The starting design is a 94-residue helical minibinder set against a YecA family protein from Xanthomonadaceae. Every structure and every effect on binding described here comes from computation, not from measurement.

Target: MADPLPDAPTLQAELDQLGLATSPWELQGALIGWIAGGGDADGGWLGKVMADPALPALKDGSAIDRLGRGTQARMEDNDFELALLLPGDDTTLQARSAALFDWCRHFLGAFGLAAGAKPPLSEEGEEALQDLARLATATAEPEGDEDDETALTEIEEFVRVAALLLHGDVAIARRRRQLH

Starting design: MELLIAMREVRERLVERLREAGLDVEDLDGRAYVLYIRKTMRLAEEALERYPDLDREDPEEVRRKVREALETEEFRRELEEARRELERLARRGR

Here is the predicted structure of the unmutated complex.
């Protein structure tokens, strides 16, 4: 059994110690985008996705290091169930929706950084990327109607599946380049 | 992923119906676009549920079976209901 991934309070504490004004959901979105785009969860990924080259390399075994390595290993396993790291039921629906849209925005930034301008994606992958971009734009107005609880759950599932598809598309393209 | 393959098949049909009603998916606001993703995904899941023995590793079989489901009267009715709901939401957002 793989070690459990760090929880949001543990990650927040390390982000605070590093002086970053980043939430755990923004962090996970960037991490998963980085991995899906072909990046490695090495000791330097945080500085790359935060565009902060002054950030030190991650300490081996820190919570953020374990999140990165554990997430990458899980994403490389085809049977993996990836759970999005989002605020719990003790927060408002609006806060959870905003976090999901922030997750999408940070995913896209890191994905583009790792994958480059025009990764060769499947038709489904191109549509999924467009959908994520539209969701990321929605974070500017995180107002939802009163019936958005079911909508949030369904969009979370879509985002998870979309991220894994994009990871698979990029992995296939990388294998083809390595064979040539 | 069979879900995203199925969603593409649903999307083609829903986009056409919306266009016939005078709506371009690219012009939907955020709330309407979220509903559009939701309806597309839900219909895709329903189409896949008709074929529990489907070979998920064969994309052409997934596409063929989903196309078959979407041409039934049941799914044509559901596509039209989704189109109407999206049209109502898109008009209220204007």
């Amino acid at each position: 059994m793989a070690d459990p991934l760090p929880d949001a309070p543990t990650l927040q504490a390390e982000l605070d110690q590093l002086g970053l004004a980043t939430s755990p959901w923004e962090l996970q979105g960037a991490l998963i985008g980085w991995i899906a785009g072909g990046g490695d969860a090495d000791g330097g990924w945080l500085g790359k996705v935060m565009a902060d080259p002054a950030l030190p390399a991650l300490k081996d075994g820190s919570a953020i290091d374990r999140l990165g390595r554990g997430t990458q290993a899980r994403m490389e396993d085809n049977d993996f169930e990836l759970a999005l790291l989002l605020p719990g039921d003790d927060t408002t629906l609006q806060a959870r929706s905003a976090a999901l849209f922030d997750w999408c925005r940070h995913f896209l930034g890191a994905f583009g950084l790792a994958a480059g301008a025009k990764p060769p994606l499947s038709e489904e992958g191109e549509e999924a990327l467009q959908d994520l971009a539209r969701l990321a734009t929605a974070t500017a107005e995180p107002e939802g109607d009163e019936d958005d609880e079911t909508a949030l759950t369904e969009i979370e599932e879509f985002v998870r599946v979309a991220a894994l598809l994009l990871h698979g598309d990029v992995a296939i393209a990388r294998r083809r380049r390595q064979l040539h | 992923m069979e879900l995203l393959i199925a969603m593409r098949e649903v999307r083609e049909r829903l986009v056409e119906r919306l266009r016939e009603a005078g709506l371009d998916v690219e012009d939907l606001d955020g709330r309407a676009y979220v509903l559009y993703i939701r309806k597309t995904m839900r219909l895709a899941e329903e189409a896949l549920e008709r074929y529990p023995d489907l070979d998920r590793e064969d994309p052409e079989e997934v596409r063929r079976k989903v196309r078959e489901a979407l041409e039934t009267e049941e799914f044509r009715r559901e596509l039209e209901e989704a189109r109407r709901e999206l049209e109502r939401l898109a008009r209220r957002g204007r």

The binder lays its first and second helices across a target surface where acidic side chains surround a hydrophobic patch. Binder residues L4, M7, I37 and M41 gather around the target's F158, with L4 also reaching V161 and L165. Around them, the binder's R8, R11, R38, R42 and R63 form salt bridges, and its Y33 lies against the target's D131 and R134. Throughout, residues numbered above 100 belong to the target and the rest to the binder. Each step edits the best design so far, called the reference, and is compared with it.

## Step 1: Y33Q

Y33Q, in the second helix, is predicted to weaken binding. The tyrosine hydrogen-bonds to the target's D131 and packs against D131 and R134, whereas glutamine engages only R134. Nearby, the backbone hydrogen bond from L28 to R134 disappears, as does packing of V34 on I155 and I37 on F158. The ring may therefore help seat the whole helix. The starting design remains the reference.

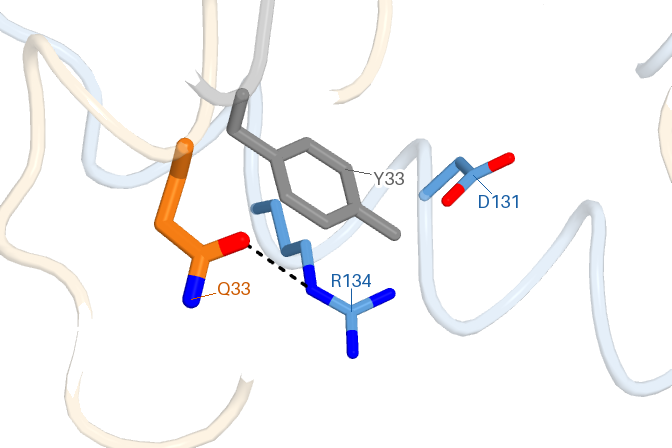
Y33Q beside target residues D131 and R134, with the old side chain in gray, the new one in orange and the target in blue. Only one of the repeated predictions is pictured each time, with dashes for its possible hydrogen bonds; the text counts only contacts that most of the models share.

## Step 2: R11N/Y33G/I37Y

Together, R11N/Y33G/I37Y are predicted to be severely damaging, and they are dropped. In the reference, R11 pairs with E127 and D131, Y33 hydrogen-bonds to D131, and I37 nestles among D131, L135, I155 and F158. The variant cannot be placed reliably on the target. Lost charge, a missing ring and added bulk could each contribute.

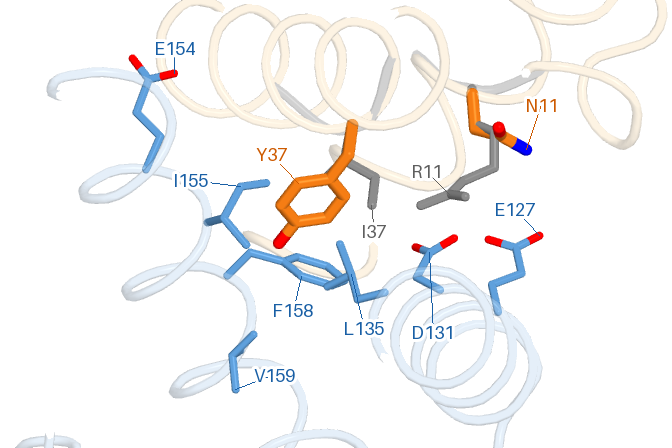
I37Y and R11N, with the variant laid onto the earlier pose near target residues E127, D131, L135, I155 and F158.

## Step 3: R42E

Weaker binding is predicted for R42E, which is not kept. This second-helix arginine forms a salt bridge with the target's E154. The variant's placement is too uncertain to read new contacts from, but reversing the charge would plausibly turn attraction into repulsion.

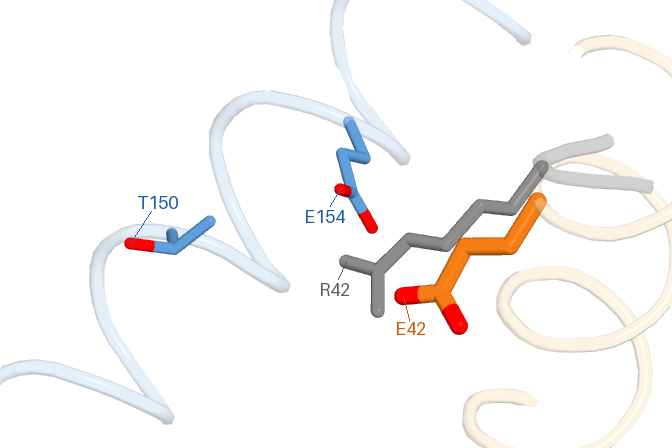
R42E with target residues T150 and E154.

## Step 4: R8L

R8L, in the first helix, is predicted to weaken binding greatly and is discarded. R8 lies along the target's E123, E124 and E127 and forms salt bridges with E123 and E127. With leucine, no dependable binding arrangement emerges. Leucine suits a helix, but a shorter, uncharged side chain is probably a poor partner for clustered carboxylates.

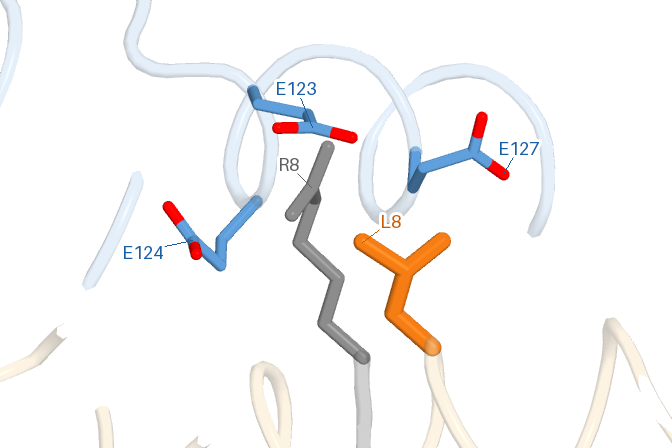
R8L with target residues E123, E124 and E127.

## Step 5: E26D/L35E/E81K

The combination E26D/L35E/E81K is predicted to be advantageous and becomes the reference. Loop residue 26, which only grazed R134, now also brushes Q130. In the second helix, E35 comes just within reach of A151, where leucine had no lasting contact, while position 81 in the fourth helix stays off the interface. R38 shifts its packing from I155 to E154, and M41 eases away from E154. These small changes do not clearly explain the gain, and no single edit can be credited.

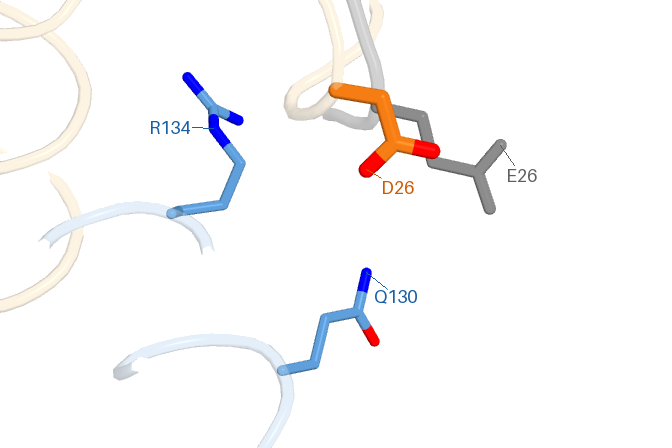
E26D with target residues Q130 and R134.

## Step 6: R92K

R92K is predicted to be tolerated, leaving binding about the same. Neither arginine nor lysine at this fourth-helix position holds a persistent contact with the target, and the positive charge is preserved. The reference retains R92.

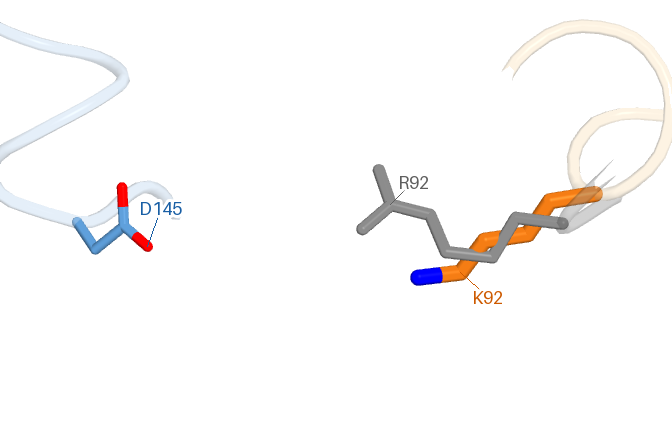
R92K with target residue D145.

## Step 7: I37L

I37L is predicted to strengthen binding and is carried forward. Leucine keeps the packing against the target's L135, I155 and F158 but no longer presses on D131, and Y33 also stops packing on D131 while keeping its hydrogen bond. Leucine has the same volume as isoleucine but branches farther from the backbone, which may fit the hydrophobic pocket better and leave the aspartate more room.

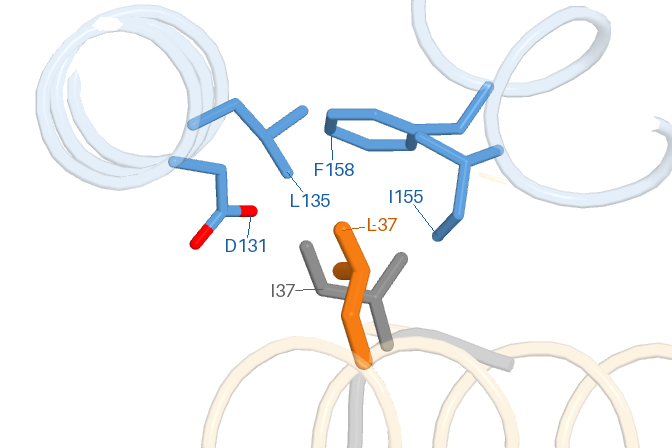
I37L with target residues D131, L135, I155 and F158.

## Step 8: I5E/V25D/M41Y

A large loss of binding is predicted for I5E/V25D/M41Y, so the reference stands. Before the edits, I5 rests against the target's E124, the backbone of loop residue V25 hydrogen-bonds to R134, and M41 packs on F158. Afterwards the binder has no well-defined position. A new carboxylate beside E124 could be repelled, and tyrosine could crowd F158, but the effects cannot be separated.

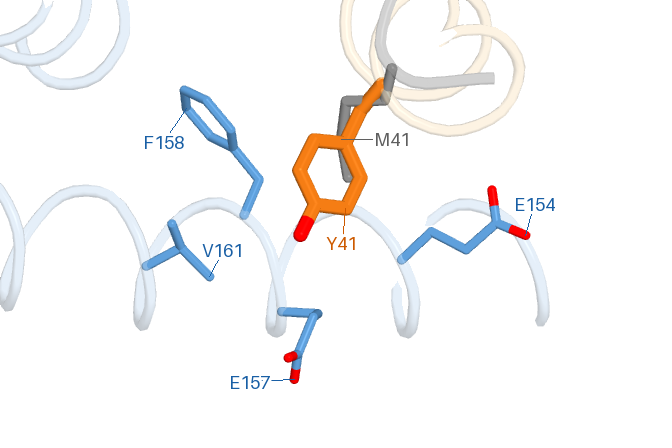
M41Y with target residues E154, E157, F158 and V161.

## Step 9: R42L

R42L is predicted to be damaging and is set aside. The salt bridge to the target's E154 is lost, and leucine finds no stable contact in its place. The binder's E35 also ends up near the like-charged D148. Since a neutral residue fares poorly here, as glutamate did, the positive charge itself appears useful.

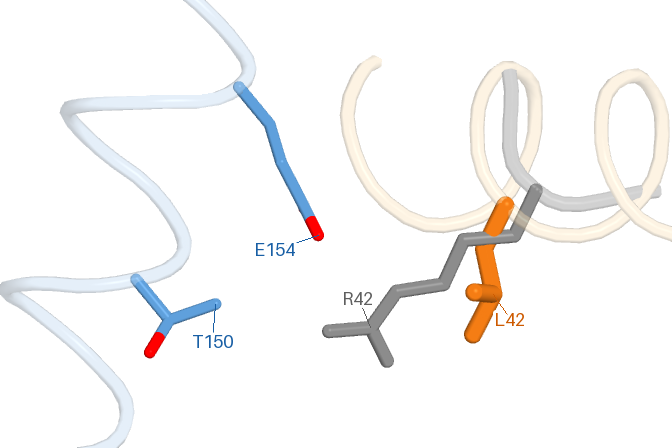
R42L with target residues T150 and E154.

## Step 10: L37F

With L37F, binding is predicted to weaken sharply, and leucine stays. Phenylalanine still meets the target's I155 and F158, but it gives up L135 and leans on D131, while V34 loses its hold on I155. The pocket seems to need a particular aliphatic shape, and the larger, rigid ring probably cannot settle into it.

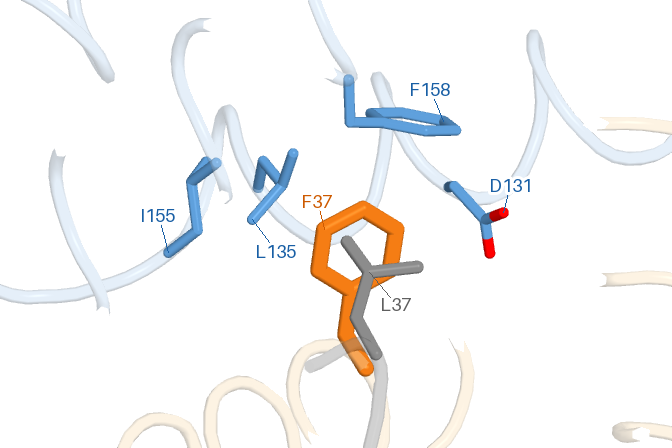
L37F with target residues D131, L135, I155 and F158.

## Step 11: L28H/Y33L/M41V

L28H/Y33L/M41V is predicted to be highly damaging and is not adopted. In the reference, the L28 backbone and Y33 side chain hold the target's R134, Y33 hydrogen-bonds to D131, and M41 reaches F158. The variant's contacts cannot be established with confidence. Leucine lacks the tyrosine hydroxyl and valine lacks methionine's reach, although neither edit can be blamed alone.

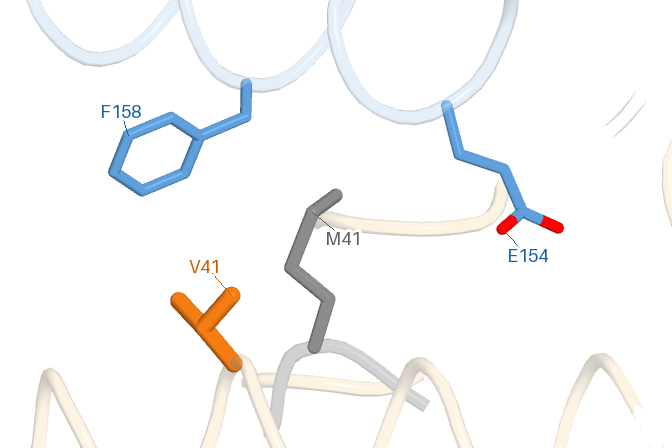
M41V with target residues E154 and F158.

## Step 12: R11H

For R11H, the prediction is much weaker binding, and the reference is unchanged. From the first helix, R11 bridges the target's E127 and D131. With histidine, the complex has no trustworthy arrangement. Histidine is shorter and mostly neutral at physiological pH, so it probably cannot span these carboxylates or offset their charge.

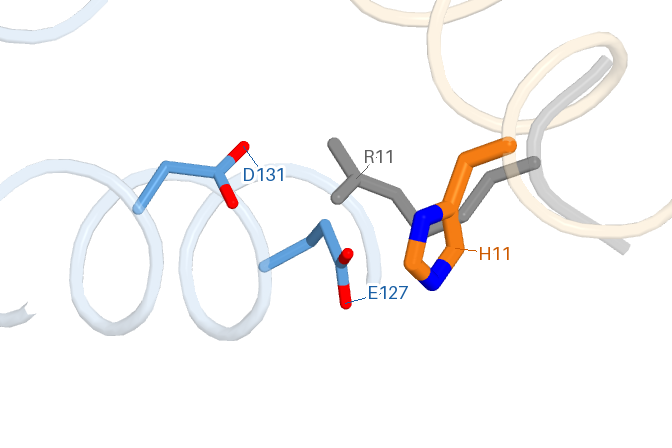
R11H with target residues E127 and D131.

## Step 13: R31K/R38T/R42G

The second-helix edits R31K/R38T/R42G are predicted to weaken binding markedly and are rejected. In the reference, R31 pairs with the target's D148, R38 and R42 pair with E154, and R38 also packs on A151. None of the replacements keeps a steady contact, and the binder shifts on the target. These arginines probably tether the helix collectively, and glycine may also loosen the helix itself.

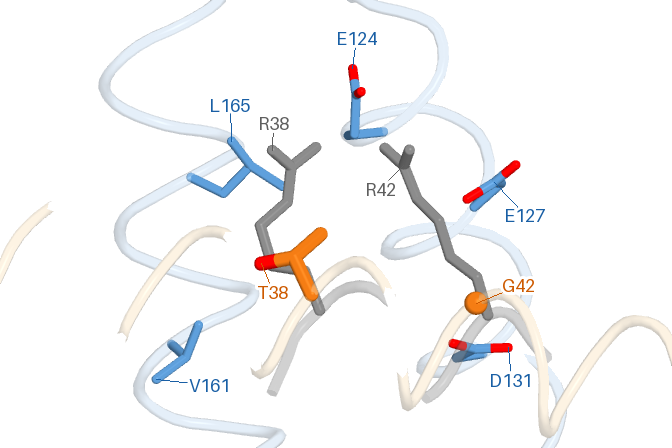
The R38T and R42G edits, with the old binder laid onto the new pose and target residues E124, E127, D131, V161 and L165 drawn.

## Step 14: V25P/Y33N/M41S

V25P/Y33N/M41S is predicted to do heavy damage to binding and goes no further. Proline preserves the backbone hydrogen bond to the target's R134. Asparagine, like glutamine earlier, engages R134 but abandons D131, and serine leaves F158 and only skims E154. Y36 now packs on R134 and L37 on D131, but the L28 hydrogen bond and V34 packing on I155 are gone. The resemblance to step 1 suggests a role for the missing tyrosine, though lost methionine packing may matter as well.

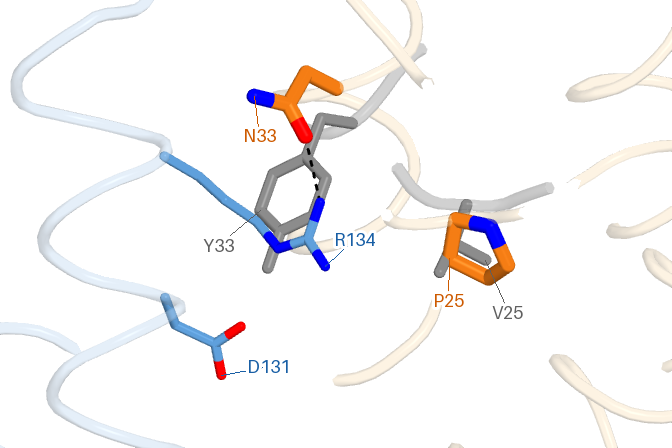
Y33N and V25P with target residues D131 and R134.

## Step 15: E2Y/D26E/L37I

Binding is predicted to weaken with E2Y/D26E/L37I, and the edits are not retained. The binder adopts a different pose, in which Y2 packs on the target's P142, where glutamate had no regular contact, and residue 26 loses its faint touch on R134. Residue 37 leaves L135, I155 and F158 for E154 and E157. Because E26 and I37 both suited the original pose in the starting design, the tyrosine may encourage the move, but it is not tested alone.

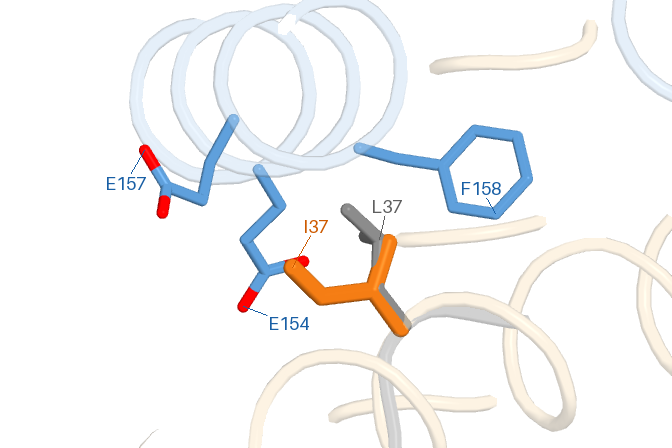
L37I, with the old binder laid onto the new pose, near target residues E154, E157 and F158.

## Step 16: R42E

R42E, now made in the current reference, is again predicted to be damaging and is left out. This time the new contact can be seen: glutamate sits close to the target's E154, where arginine formed a salt bridge. That supports the repulsion inferred in step 3.

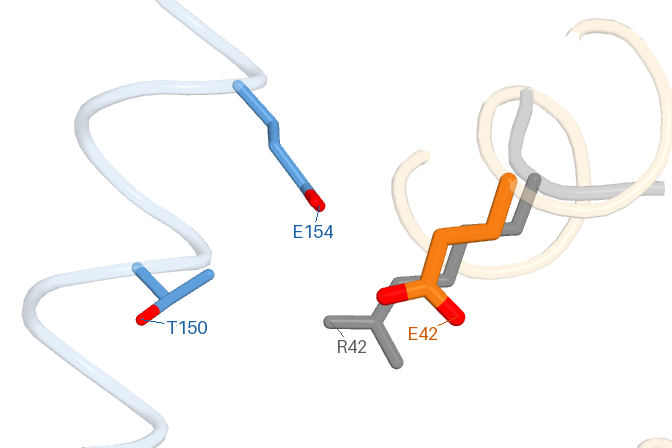
R42E beside target residues T150 and E154.

## Step 17: V34I

V34I, in the second helix, is predicted to be advantageous and enters the reference. Valine packs on the target's I155, and isoleucine keeps that contact while extending to F101. M1 also gains packing on L164 and R38 a salt bridge with D147, although E35 now lies near that same acidic residue. The extra methylene probably fills space at the edge of the hydrophobic patch.

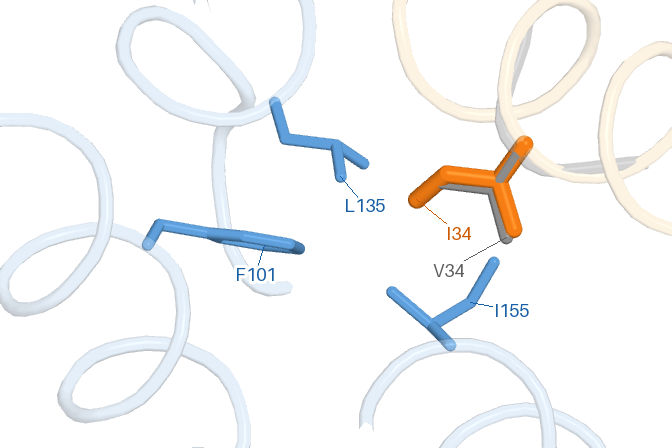
V34I with target residues F101, L135 and I155.

## What the target favors

The best design carries E26D/V34I/L35E/I37L/E81K. It is predicted to bind far more strongly than the starting design, with a confidently modelled interface.

Final design: MELLIAMREVRERLVERLREAGLDVDDLDGRAYIEYLRKTMRLAEEALERYPDLDREDPEEVRRKVREALETEEFRRELEKARRELERLARRGR

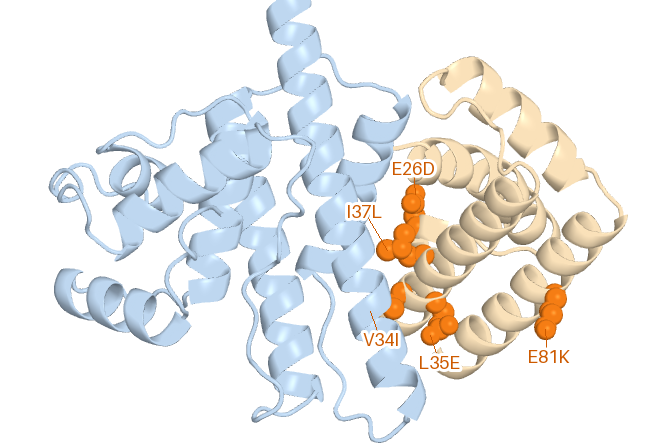
The final complex, with the target in pale blue, the binder in pale orange and side chains that differ from the start as orange spheres.

The predictions favor closely fitted aliphatic side chains over the target's hydrophobic patch: leucine at binder position 37 against L135, I155 and F158, and isoleucine at 34 against F101 and I155. L4, M7 and M41 complete the packing around F158, though none is tested alone.

Around this core, the predictions favor long, positively charged side chains: R8 for the target's E123 and E127, R11 for E127 and D131, and R42 for E154. R38 and R63 make similar pairings, with less direct evidence of their value. Tyrosine is preferred at 33, where it joins D131 and R134 while the neighboring loop backbone holds R134.

The changes to avoid, on these predictions, are an aromatic ring at 37, an amide in place of Y33, loss of positive charge at 8, 11 or 42, and an acidic residue at 42 facing the target's E154.